# Designing an antibody against a beta/gamma crystallin

The target is a beta/gamma crystallin from Burkholderiaceae, possibly one domain of a larger protein. The binder is an antibody Fv made of VH and VL chains.

Target sequence: MIRRALAIIALALAQQAYAKPLAIPNDDSAADKAIAITTQYQLTHDNVECLQFDTFDKGTFYVVRVREIRPKACGGAPDVSPTLFFLKIRKSYGRTLMSADGDGSRYVLPKRVTKSD

Starting design: VH: DVQLQESGPSLVKPSQTLSLTCSVTGDSITREDWSWIRKFPGNRLEYMGYVDPDGGTAYNPSLKSRISITRDTSKNQYYLDLNSVTTEDTATYYCANEKFEYWGQGTLVTVSA VL: DIVLTQSPATLSVTPGNSVSLSCRASQSIFFWRHWYQQKSHESPRLLIKYGTNLESGIPSRFSGSGSGTDFTLSINSVETEDFGMYFCQQDSSSPYTFGGGTKLEIK

A model of the two together, with the target as the first chain:
């Protein structure tokens, strides 16, 4: 009994060990990655508290829509929540590209926003 | 310009594996996702799945693990394998790029005894 | 799966008149909504991407409008070359899905 139980557990662990782990396995991980990239590359002048990250699962990647939210402390017009950009985040290794245009049809490497804004 | 061309058998027997090749010219298949779509008699389109630049795949759950999409980047080709076919898999099969801007001409595959 | 429902199934029109083709999604698909034309014995041809963006080489008589659940393809002054099948499609989430199609035919 013990040997059969250990063999079953070992087989299950071996199957898990051969499964390729995803760097970005779920919506929350995609949002966390998007927050990290947005802050690391300073993709906006907004504080993270003034941003919303909407995740869309595309199968092997996420698209994350980064938009402003405008509670009173963040300024701007109330009830307006403009999209700033999209991030395309691969599930396998977390490779992240940034939208080059407003419709998210073309993606490029993230580029730090310059202070001249 | 990007061009896609499907190739493979036009007749497959039930219970066999349907295997198709998409040959891509004018762009590298490592730069975006590459899809298979099929059109049934009666004009219904079904998205089957894609392979991404890392070799990852996403499949329509309706195909119940019968589907496999693979690629050979040295030949700039990607492939569809559909296992255990029935007459209900009779369709015109298309390959297309990620944005569906470029489609192959389509190949009719008939599943019949 | 996100279901796309197209209406009408068939639309008969005299060339020169304008038409609108409808697509309804079972949930919001935001701007991940696209329109394709397919003529007999041809592959699908992308017309409108992201709901409103005209694909390069598509005549300006085609336009897209609507929201994330109800959206429309409009053809102003239909020409004889426009007859055929029209499909809406979503890539908001996997699996990507197509509508059942609308046949545009000469009246």
């Amino acid at each position: 009994m013990i040997r059969r139980a250990l063999a079953i557990i070992a087989l299950a662990l071996a199957q898990q060990a051969y499964a390729k782990p995803l760097a970005i396995p779920n919506d929350d991980s995609a949002a966390d990655k998007a927050i990290a990239i947005t802050t690391q590359y300073q993709l906006t002048h907004d504080n993270v508290e003034c941003l919303q990250f909407d995740t869309f699962d595309k199968g092997t990647f996420y698209v994350v829509r980064v938009r402003e939210i405008r509670p009173k402390a963040c300024g701007g017009a109330p009830d307006v929540s403009p999209t700033l950009f999209f991030l395309k985040i691969r599930k396998s290794y977390g490779r992240t590209l940034m939208s080059a245009d407003g419709d998210g049809s073309r993606y490029v490497l993230p580029k730090r926003v310059t202070k001249s804004d | 310009d990007v061009q896609l061309q499907e190739s493979g058998p036009s007749l497959v027997k039930p219970s066999q594996t349907l295997s198709l090749t998409c040959s891509v010219t004018g762009d590298s298949i490592t730069r975006e996702d590459w899809s298979w779509i099929r059109k049934f008699p009666g004009n219904r389109l079904e998205y089957m799945g894609y392979v991404d630049p890392d070799g990852g795949t996403a499949y329509n759950p309706s195909l119940k693990s019968r589907i496999s999409i693979t690629r050979d980047t040295s030949k700039n080709q990607y492939y569809l394998d559909l296992n255990s076919v029935t007459t209900e898999d009779t369709a015109t099969y298309y390959c297309a790029n990620e944005k569906f801007e470029y489609w192959g001409q389509g190949t009719l595959v008939t599943v019949s005894a | 799966d996100i279901v796309l429902t197209q209406s009408p199934a068939t639309l008969s029109v005299t060339p020169g008149n304008s038409v609108s083709l409808s697509c309804r999604a079972s949930q919001s698909i935001f701007f991940w909504r696209h329109w394709y034309q397919q003529k007999s014995h041809e592959s699908p041809r992308l017309l409108i991407k992201y709901g409103t963006n005209l694909e390069s080489g598509i005549p300006s008589r085609f336009s897209g409008s609507g929201s994330g659940t109800d959206f429309t393809l409009s053809i102003n002054s239909v020409e004889t070359e426009d007859f055929g099948m029209y499909f809406c499609q979503q890539d908001s989430s996997s699996p990507y899905t197509f509508g059942g199609g609308t046949k545009l035919e000469i009246k």

The site spans strands carrying Phe56, Asp57, Phe61, Val63, Arg65, Phe86, Lys88 and Arg90, and loops carrying Lys58, Gly59, Thr60, Ser92, Tyr93 and Asp103 to Ser105. Numbering is sequential along each chain, and residues without a VH or VL label belong to the target.

Every structure and outcome here is computed rather than measured, and may be mistaken. Each step mutates the baseline, the best design so far.

## The VH loops and their VL neighbours

Step 1. VH Tyr50 hydrogen-bonds to Thr60 and the Lys58 and Thr60 backbone, and packs against Thr60 and Phe61. VH Ala58 rests on Gly59. Is VH Y50R/A58K predicted to strengthen or weaken binding?

Prediction: Weaken it greatly, so the baseline stays. No reliable pose emerges. Two long, flexible side chains may fit this loop poorly, though either could be responsible.

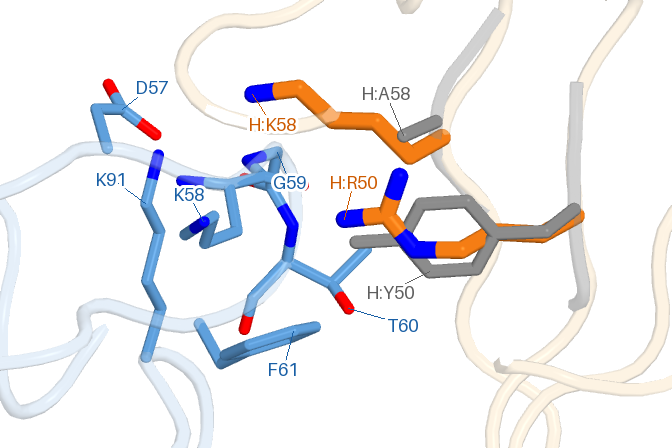
VH Y50R/A58K near Lys58, Gly59, Thr60 and Phe61, with old side chains gray, new ones orange and target residues blue. The close-ups each come from a single predicted structure, whose polar contacts are dashed; the discussion ignores those that don't recur across predictions.

Step 2. VH Asp33 forms a salt bridge with Arg90, and VL Tyr50 lies against Asp103 and Ser105. Will VH D33G/VL Y50E let the binder engage the target more strongly?

Prediction: No, about as strongly, and neither mutation is kept. VH Gly33 makes no stable contact, and VL Glu50 touches Ser105 but sits near the like-charged Asp103. VH Tyr50 loses its backbone hydrogen bonds, and VH Glu98 its salt bridge to Lys88. The contacts do not explain why this costs so little.

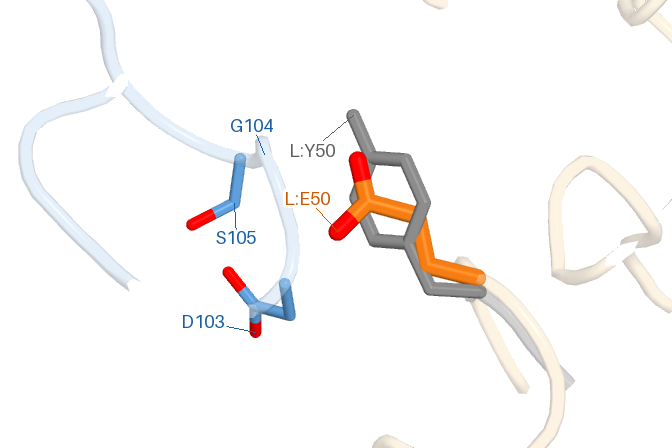
VL Y50E beside Asp103, Gly104 and Ser105.

Step 3. VH Tyr50 holds the Lys58–Thr60 loop, VH Asp52 hydrogen-bonds to Thr60 and pairs with Arg90, and VL Ser93 grazes Asp57. Say whether VH Y50R/D52W with VL S93E hurts or helps predicted binding.

Prediction: Hurts badly, and the baseline stands. The complex cannot be placed with confidence. Tryptophan cannot supply the charge that complements Arg90, one plausible cause among three mutations.

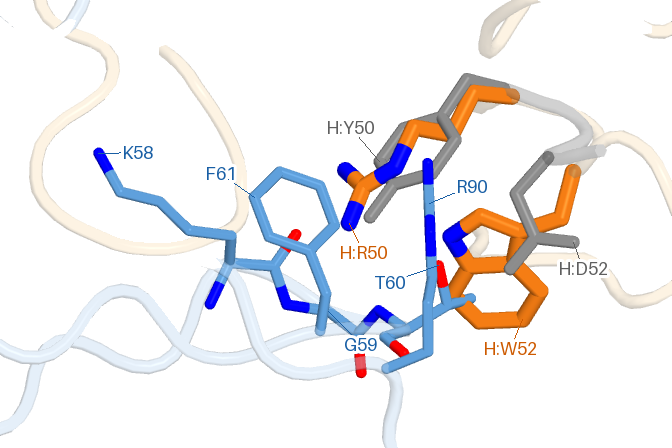
VH Y50R/D52W near Lys58, Thr60, Phe61 and Arg90.

Step 4. VH Trp34 has no lasting contact with the target, and VH Gly56 only brushes Thr60. Is VH W34R/G56N predicted to strengthen or weaken binding?

Prediction: Strengthen it, and this becomes the baseline. VH Asn56 packs against Thr60 and hydrogen-bonds to Ser92, as suits a small amide between hydroxyl-bearing residues. VH Arg34 makes no stable contact, but an indirect contribution cannot be excluded.

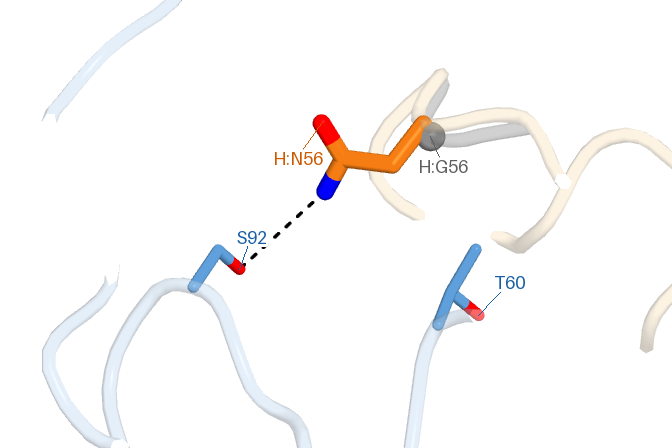
VH G56N beside Thr60 and Ser92.

## The VL loops and the face around Phe56

Step 5. VH Thr57 grazes Thr60, and VL Trp32 covers Phe56, Val63 and Phe86. VL Ser94 packs against Lys58 and shares a backbone hydrogen bond with Asp57. Will VH T57S with VL W32V/S94E give stronger engagement?

Prediction: No, far weaker, so all are discarded. No dependable pose is found. Valine may be too small for the hydrophobic patch, and glutamate may be repelled by Asp57.

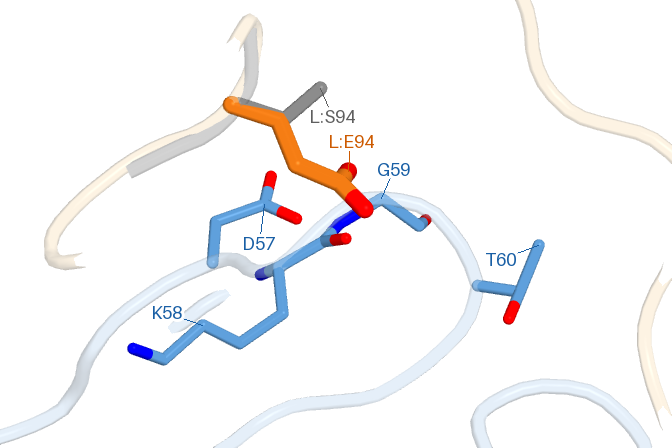
VL S94E near Asp57, Lys58, Gly59 and Thr60.

Step 6. VL Phe31 touches Phe86, VL Trp32 covers the hydrophobic patch, and VL Ser93 skims Asp57. Does VL F31S/W32F/S93K hurt or help predicted binding?

Prediction: Helps, and all three carry forward. VL Phe32 still packs against Phe56, Val63 and Phe86. VL Ser31 has no stable contact, and VL Lys93 only skims Asp57. VL Phe30 now reaches Phe86, while VL Ser92 loses a backbone hydrogen bond to Lys58. A less bulky loop may settle better, but no mutation can be credited alone.

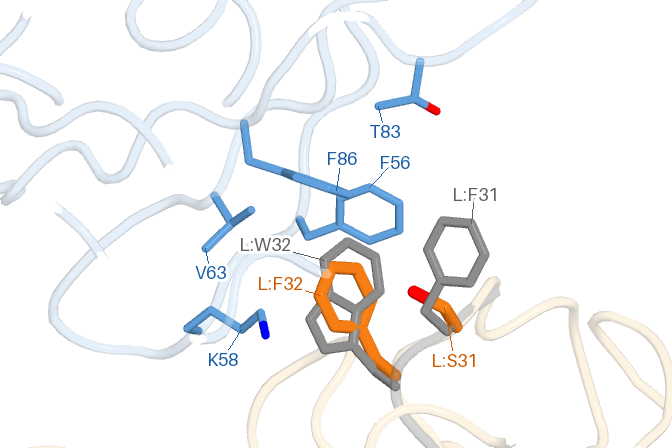
VL F31S/W32F near Phe56, Lys58, Val63 and Phe86.

Step 7. VL Phe32 sits on Phe56, Val63 and Phe86, and VL Ser92 lightly touches Phe56, Asp57 and Lys58. Is VL F32W/S92V predicted to strengthen or weaken binding?

Prediction: Weaken it sharply, leaving the baseline unchanged. VL Trp32 covers the same patch and VL Val92 packs on Phe56, but VH Asn56 loses its bond to Ser92 and VL Phe30 leaves Phe86. Tryptophan served in earlier baselines, so the trouble may be crowding when both side chains grow.

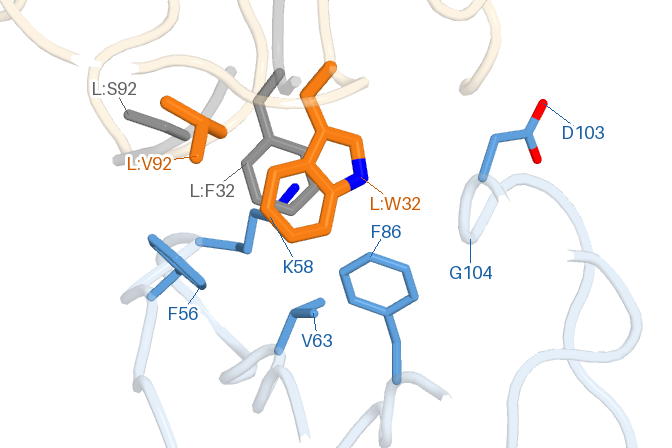
VL F32W/S92V near Phe56, Lys58, Val63 and Phe86.

Step 8. VH Asp52 links Thr60 and Arg90, while VL Phe32 covers the hydrophobic patch. Will VH D52E/VL F32T let the binder hold the target more strongly?

Prediction: No, much less strongly, and both are dropped. The pose is unresolved. Glutamate keeps the charge but may overreach, and threonine offers far less nonpolar surface than a ring.

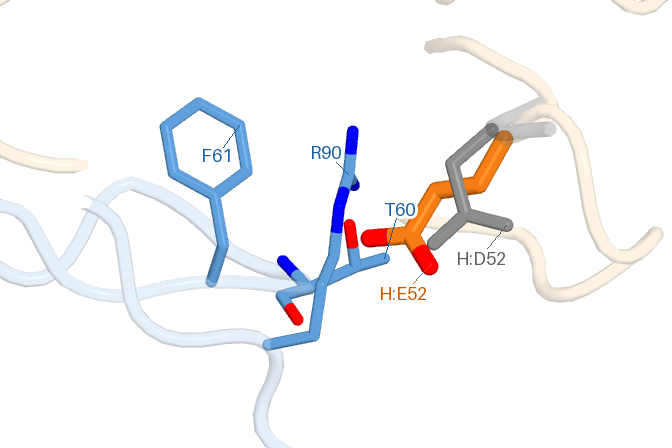
VH D52E near Thr60, Phe61 and Arg90.

Step 9. VL Phe30 packs against Phe56, Arg65 and Phe86, and VL Ser92 grazes Phe56 through Lys58. Say whether VL F30S/S92A hurts or helps predicted binding.

Prediction: Helps, giving a new baseline. VL Ser30 still touches Phe56 and hydrogen-bonds to Arg65. VL Ala92 and VL Lys93 pack on Phe56, and VL Ser31 gains a hydrogen bond to the Asp103 backbone. Small side chains may let both loops nestle closer, with serine suiting the patch's polar rim.

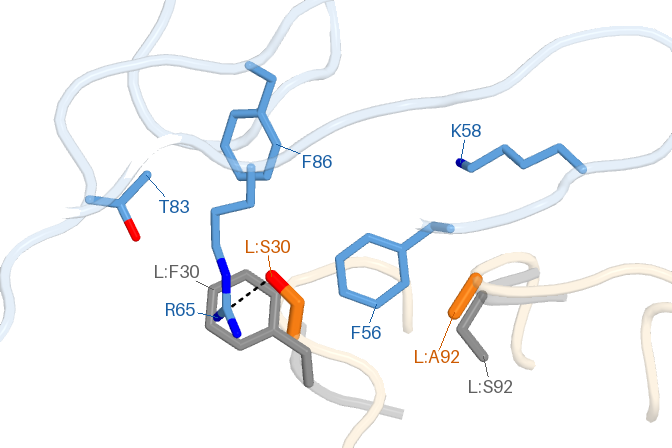
VL F30S/S92A near Phe56, Lys58, Arg65 and Phe86.

Step 10. VL Ser30 contacts Phe56 and Arg65, VL Phe32 contacts Phe56, Lys58, Val63 and Phe86, and VL Tyr50 lies on Asp103 and Ser105. Is VL S30G/F32I/Y50V predicted to strengthen or weaken binding?

Prediction: Weaken it greatly, so none is kept. VL Gly30 and VL Ile32 make no stable contacts, VL Val50 reaches only Asp103, and VL Ser31 loses its hydrogen bond. Hydrophobicity alone apparently cannot replace a ring's shape and reach.

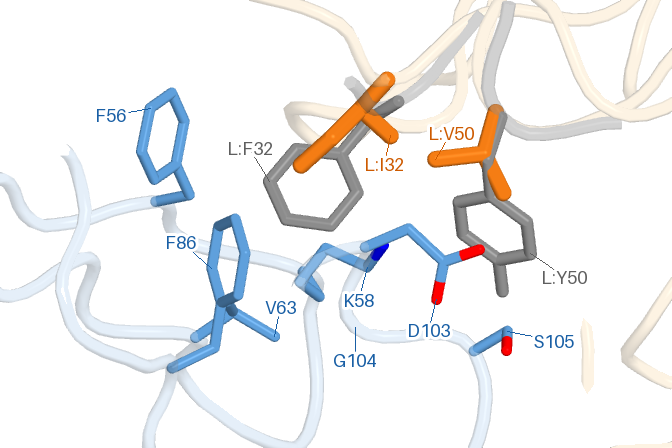
VL F32I/Y50V near Phe56, Val63, Phe86, Asp103 and Ser105.

## The hydrophobic patch and the polar contacts around it

Step 11. VH Lys99 just brushes Ser105, and VL Phe32 covers the patch beside Lys58. Will VH K99T/VL F32Q give stronger engagement?

Prediction: No, far weaker, and the baseline holds. VH Thr99 has no stable contact. VL Gln32 hydrogen-bonds to Lys58 but gives up the hydrophobic packing, probably the greater loss.

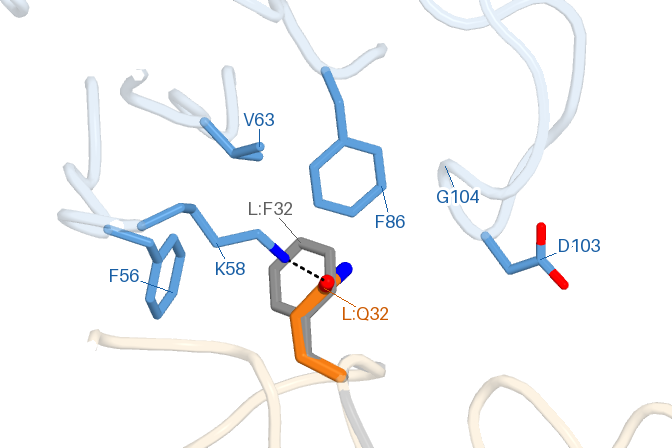
VL F32Q near Phe56, Lys58, Val63 and Phe86.

Step 12. VH Tyr50 hydrogen-bonds to the Lys58–Thr60 loop, and VL Phe32 packs on the patch. Does VH Y50W/VL F32I hurt or help predicted binding?

Prediction: Hurts severely, so both are set aside. No trustworthy pose appears. Tryptophan may be too broad to place a hydrogen-bond donor correctly, and isoleucine may again leave the patch uncovered.

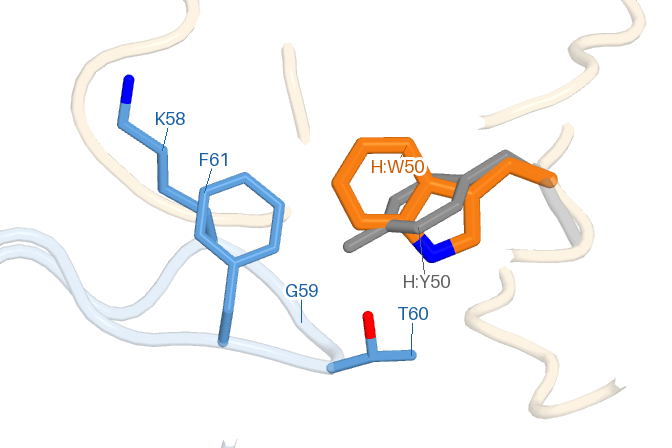
VH Y50W near Lys58, Gly59, Thr60 and Phe61.

Step 13. VH Asp52 engages Thr60 and Arg90, and VL Asn53 hydrogen-bonds to Asp103. Is VH D52W/VL N53Y predicted to strengthen or weaken binding?

Prediction: Weaken it greatly, and the baseline remains. The binder finds no convincing placement. Both mutations replace compact polar groups with large rings, which may obstruct close pairing with the target's charges.

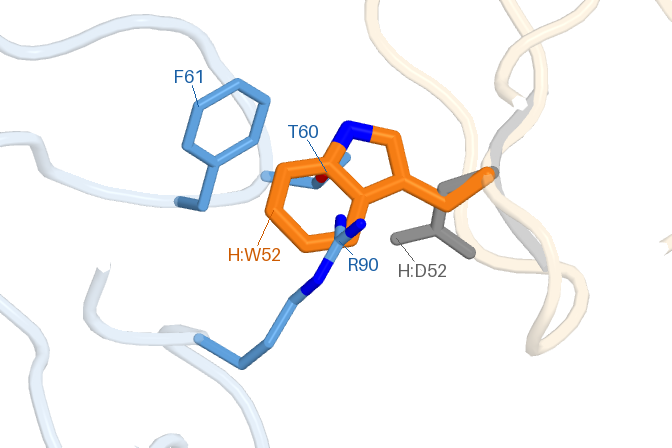
VH D52W near Thr60, Phe61 and Arg90.

Step 14. VL Phe32 covers the patch, while VL Tyr96 packs against Lys58 and hydrogen-bonds to its backbone. Will VL F32G/Y96F let the binder engage more strongly?

Prediction: No, much less strongly, and neither is retained. The binder adopts a different pose, with VL Gly32 grazing Ile69 and VL Phe96 against Asp54. Removing both a ring and a hydroxyl probably unseats the original arrangement.

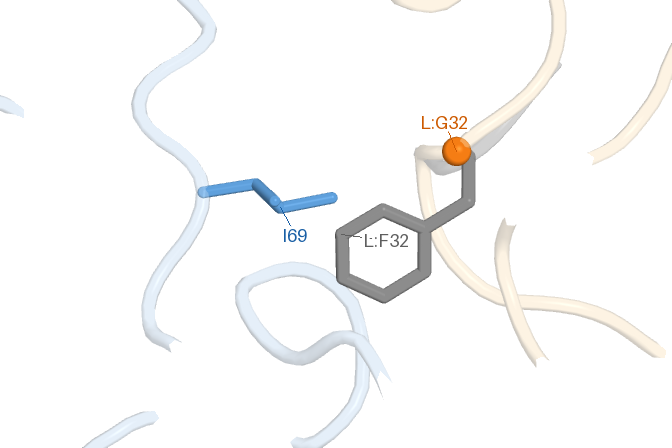
VL F32G near Ile69.

Step 15. VH Tyr50 grips the Lys58–Thr60 loop, and VL Phe32 touches Phe56, Lys58, Val63 and Phe86. Say whether VH Y50K/VL F32Y hurts or helps predicted binding.

Prediction: Neither, so the baseline stays. VH Lys50 still hydrogen-bonds to Thr60 and the Lys58 backbone, and VL Tyr32 packs on Phe56 and Lys58. VH Asp33 gains contacts with Thr60 and Phe61, and VH Pro53 with Arg90. These may offset the Thr60 contacts lost by VH Asp52 and VH Asn56, and the hydrogen bond lost by VL Ser31. A slender donor can apparently stand in for VH Tyr50 here.

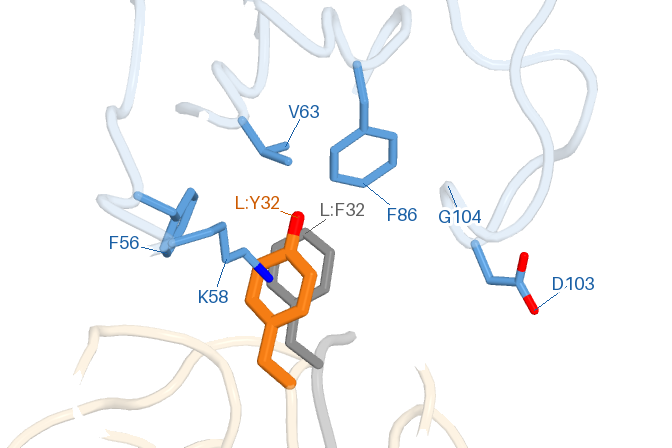
VL F32Y near Phe56, Lys58, Val63 and Phe86.

Step 16. VH Asp52 contacts Thr60 and Arg90, VL Phe32 covers the patch, and VL Tyr50 rests on Asp103 and Ser105. Is VH D52E with VL F32L/Y50K predicted to strengthen or weaken binding?

Prediction: Weaken it greatly, and all are discarded. No reliable pose forms. Any attraction between lysine and Asp103 apparently cannot compensate for the longer acid and lost rings.

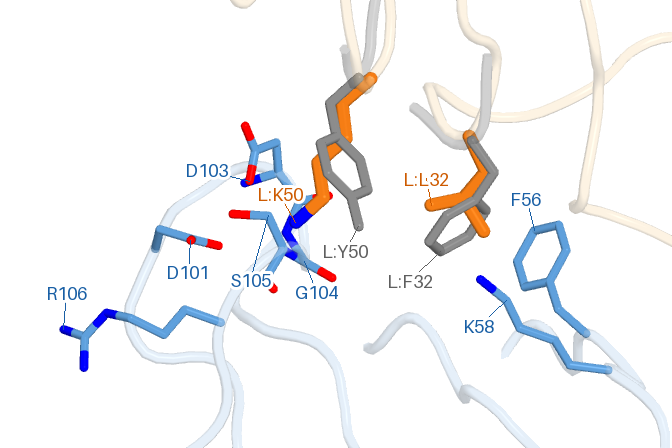
VL F32L/Y50K near Phe56, Lys58, Asp103 and Ser105.

## What this target wants from a binder

The best design comes from step 9 and carries VH W34R/G56N and VL F30S/F31S/W32F/S92A/S93K. It is predicted to bind far better than the start, with a confidently modelled interface.

Final design: VH: DVQLQESGPSLVKPSQTLSLTCSVTGDSITREDRSWIRKFPGNRLEYMGYVDPDGNTAYNPSLKSRISITRDTSKNQYYLDLNSVTTEDTATYYCANEKFEYWGQGTLVTVSA VL: DIVLTQSPATLSVTPGNSVSLSCRASQSISSFRHWYQQKSHESPRLLIKYGTNLESGIPSRFSGSGSGTDFTLSINSVETEDFGMYFCQQDAKSPYTFGGGTKLEIK

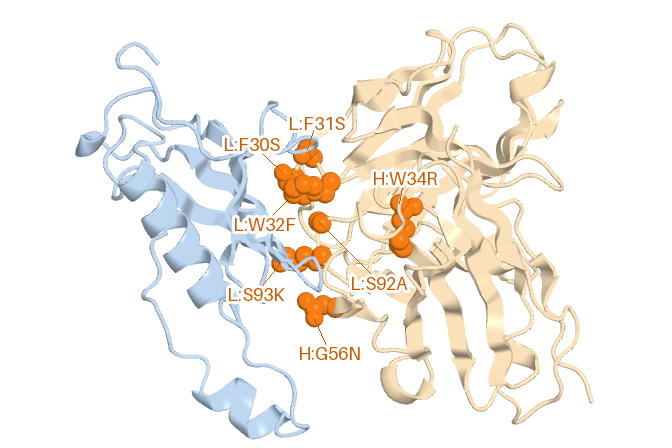
The final complex, with the target pale blue, the binder pale orange and side chains that differ from the start as orange spheres.

The predictions favor an aromatic ring at VL 32, preferably phenylalanine, over Phe56, Val63 and Phe86. Every nonaromatic replacement belongs to a much poorer design, although each comes with other mutations. Around that ring, they favor small side chains: serine at VL 30 for Arg65, serine at VL 31 for the Asp103 backbone, and alanine at VL 92 against Phe56.

The Asp57–Thr60 loop is held by hydrogen bonds from VH Tyr50, VL Tyr96 and the backbones of VL Asp91 and VL Ser94, with VH Asn56 packed against Thr60. VH Asp52 suits Thr60 and Arg90, and VL Asn53 suits Asp103. The salt bridges from VH Asp33 and VH Glu98, and the ring of VL Tyr50, appear more negotiable.

With the caution that mutations come in groups, the predictions argue against arginine or tryptophan at VH 50, anything longer than aspartate at VH 52, and enlarging VL 32 and VL 92 together.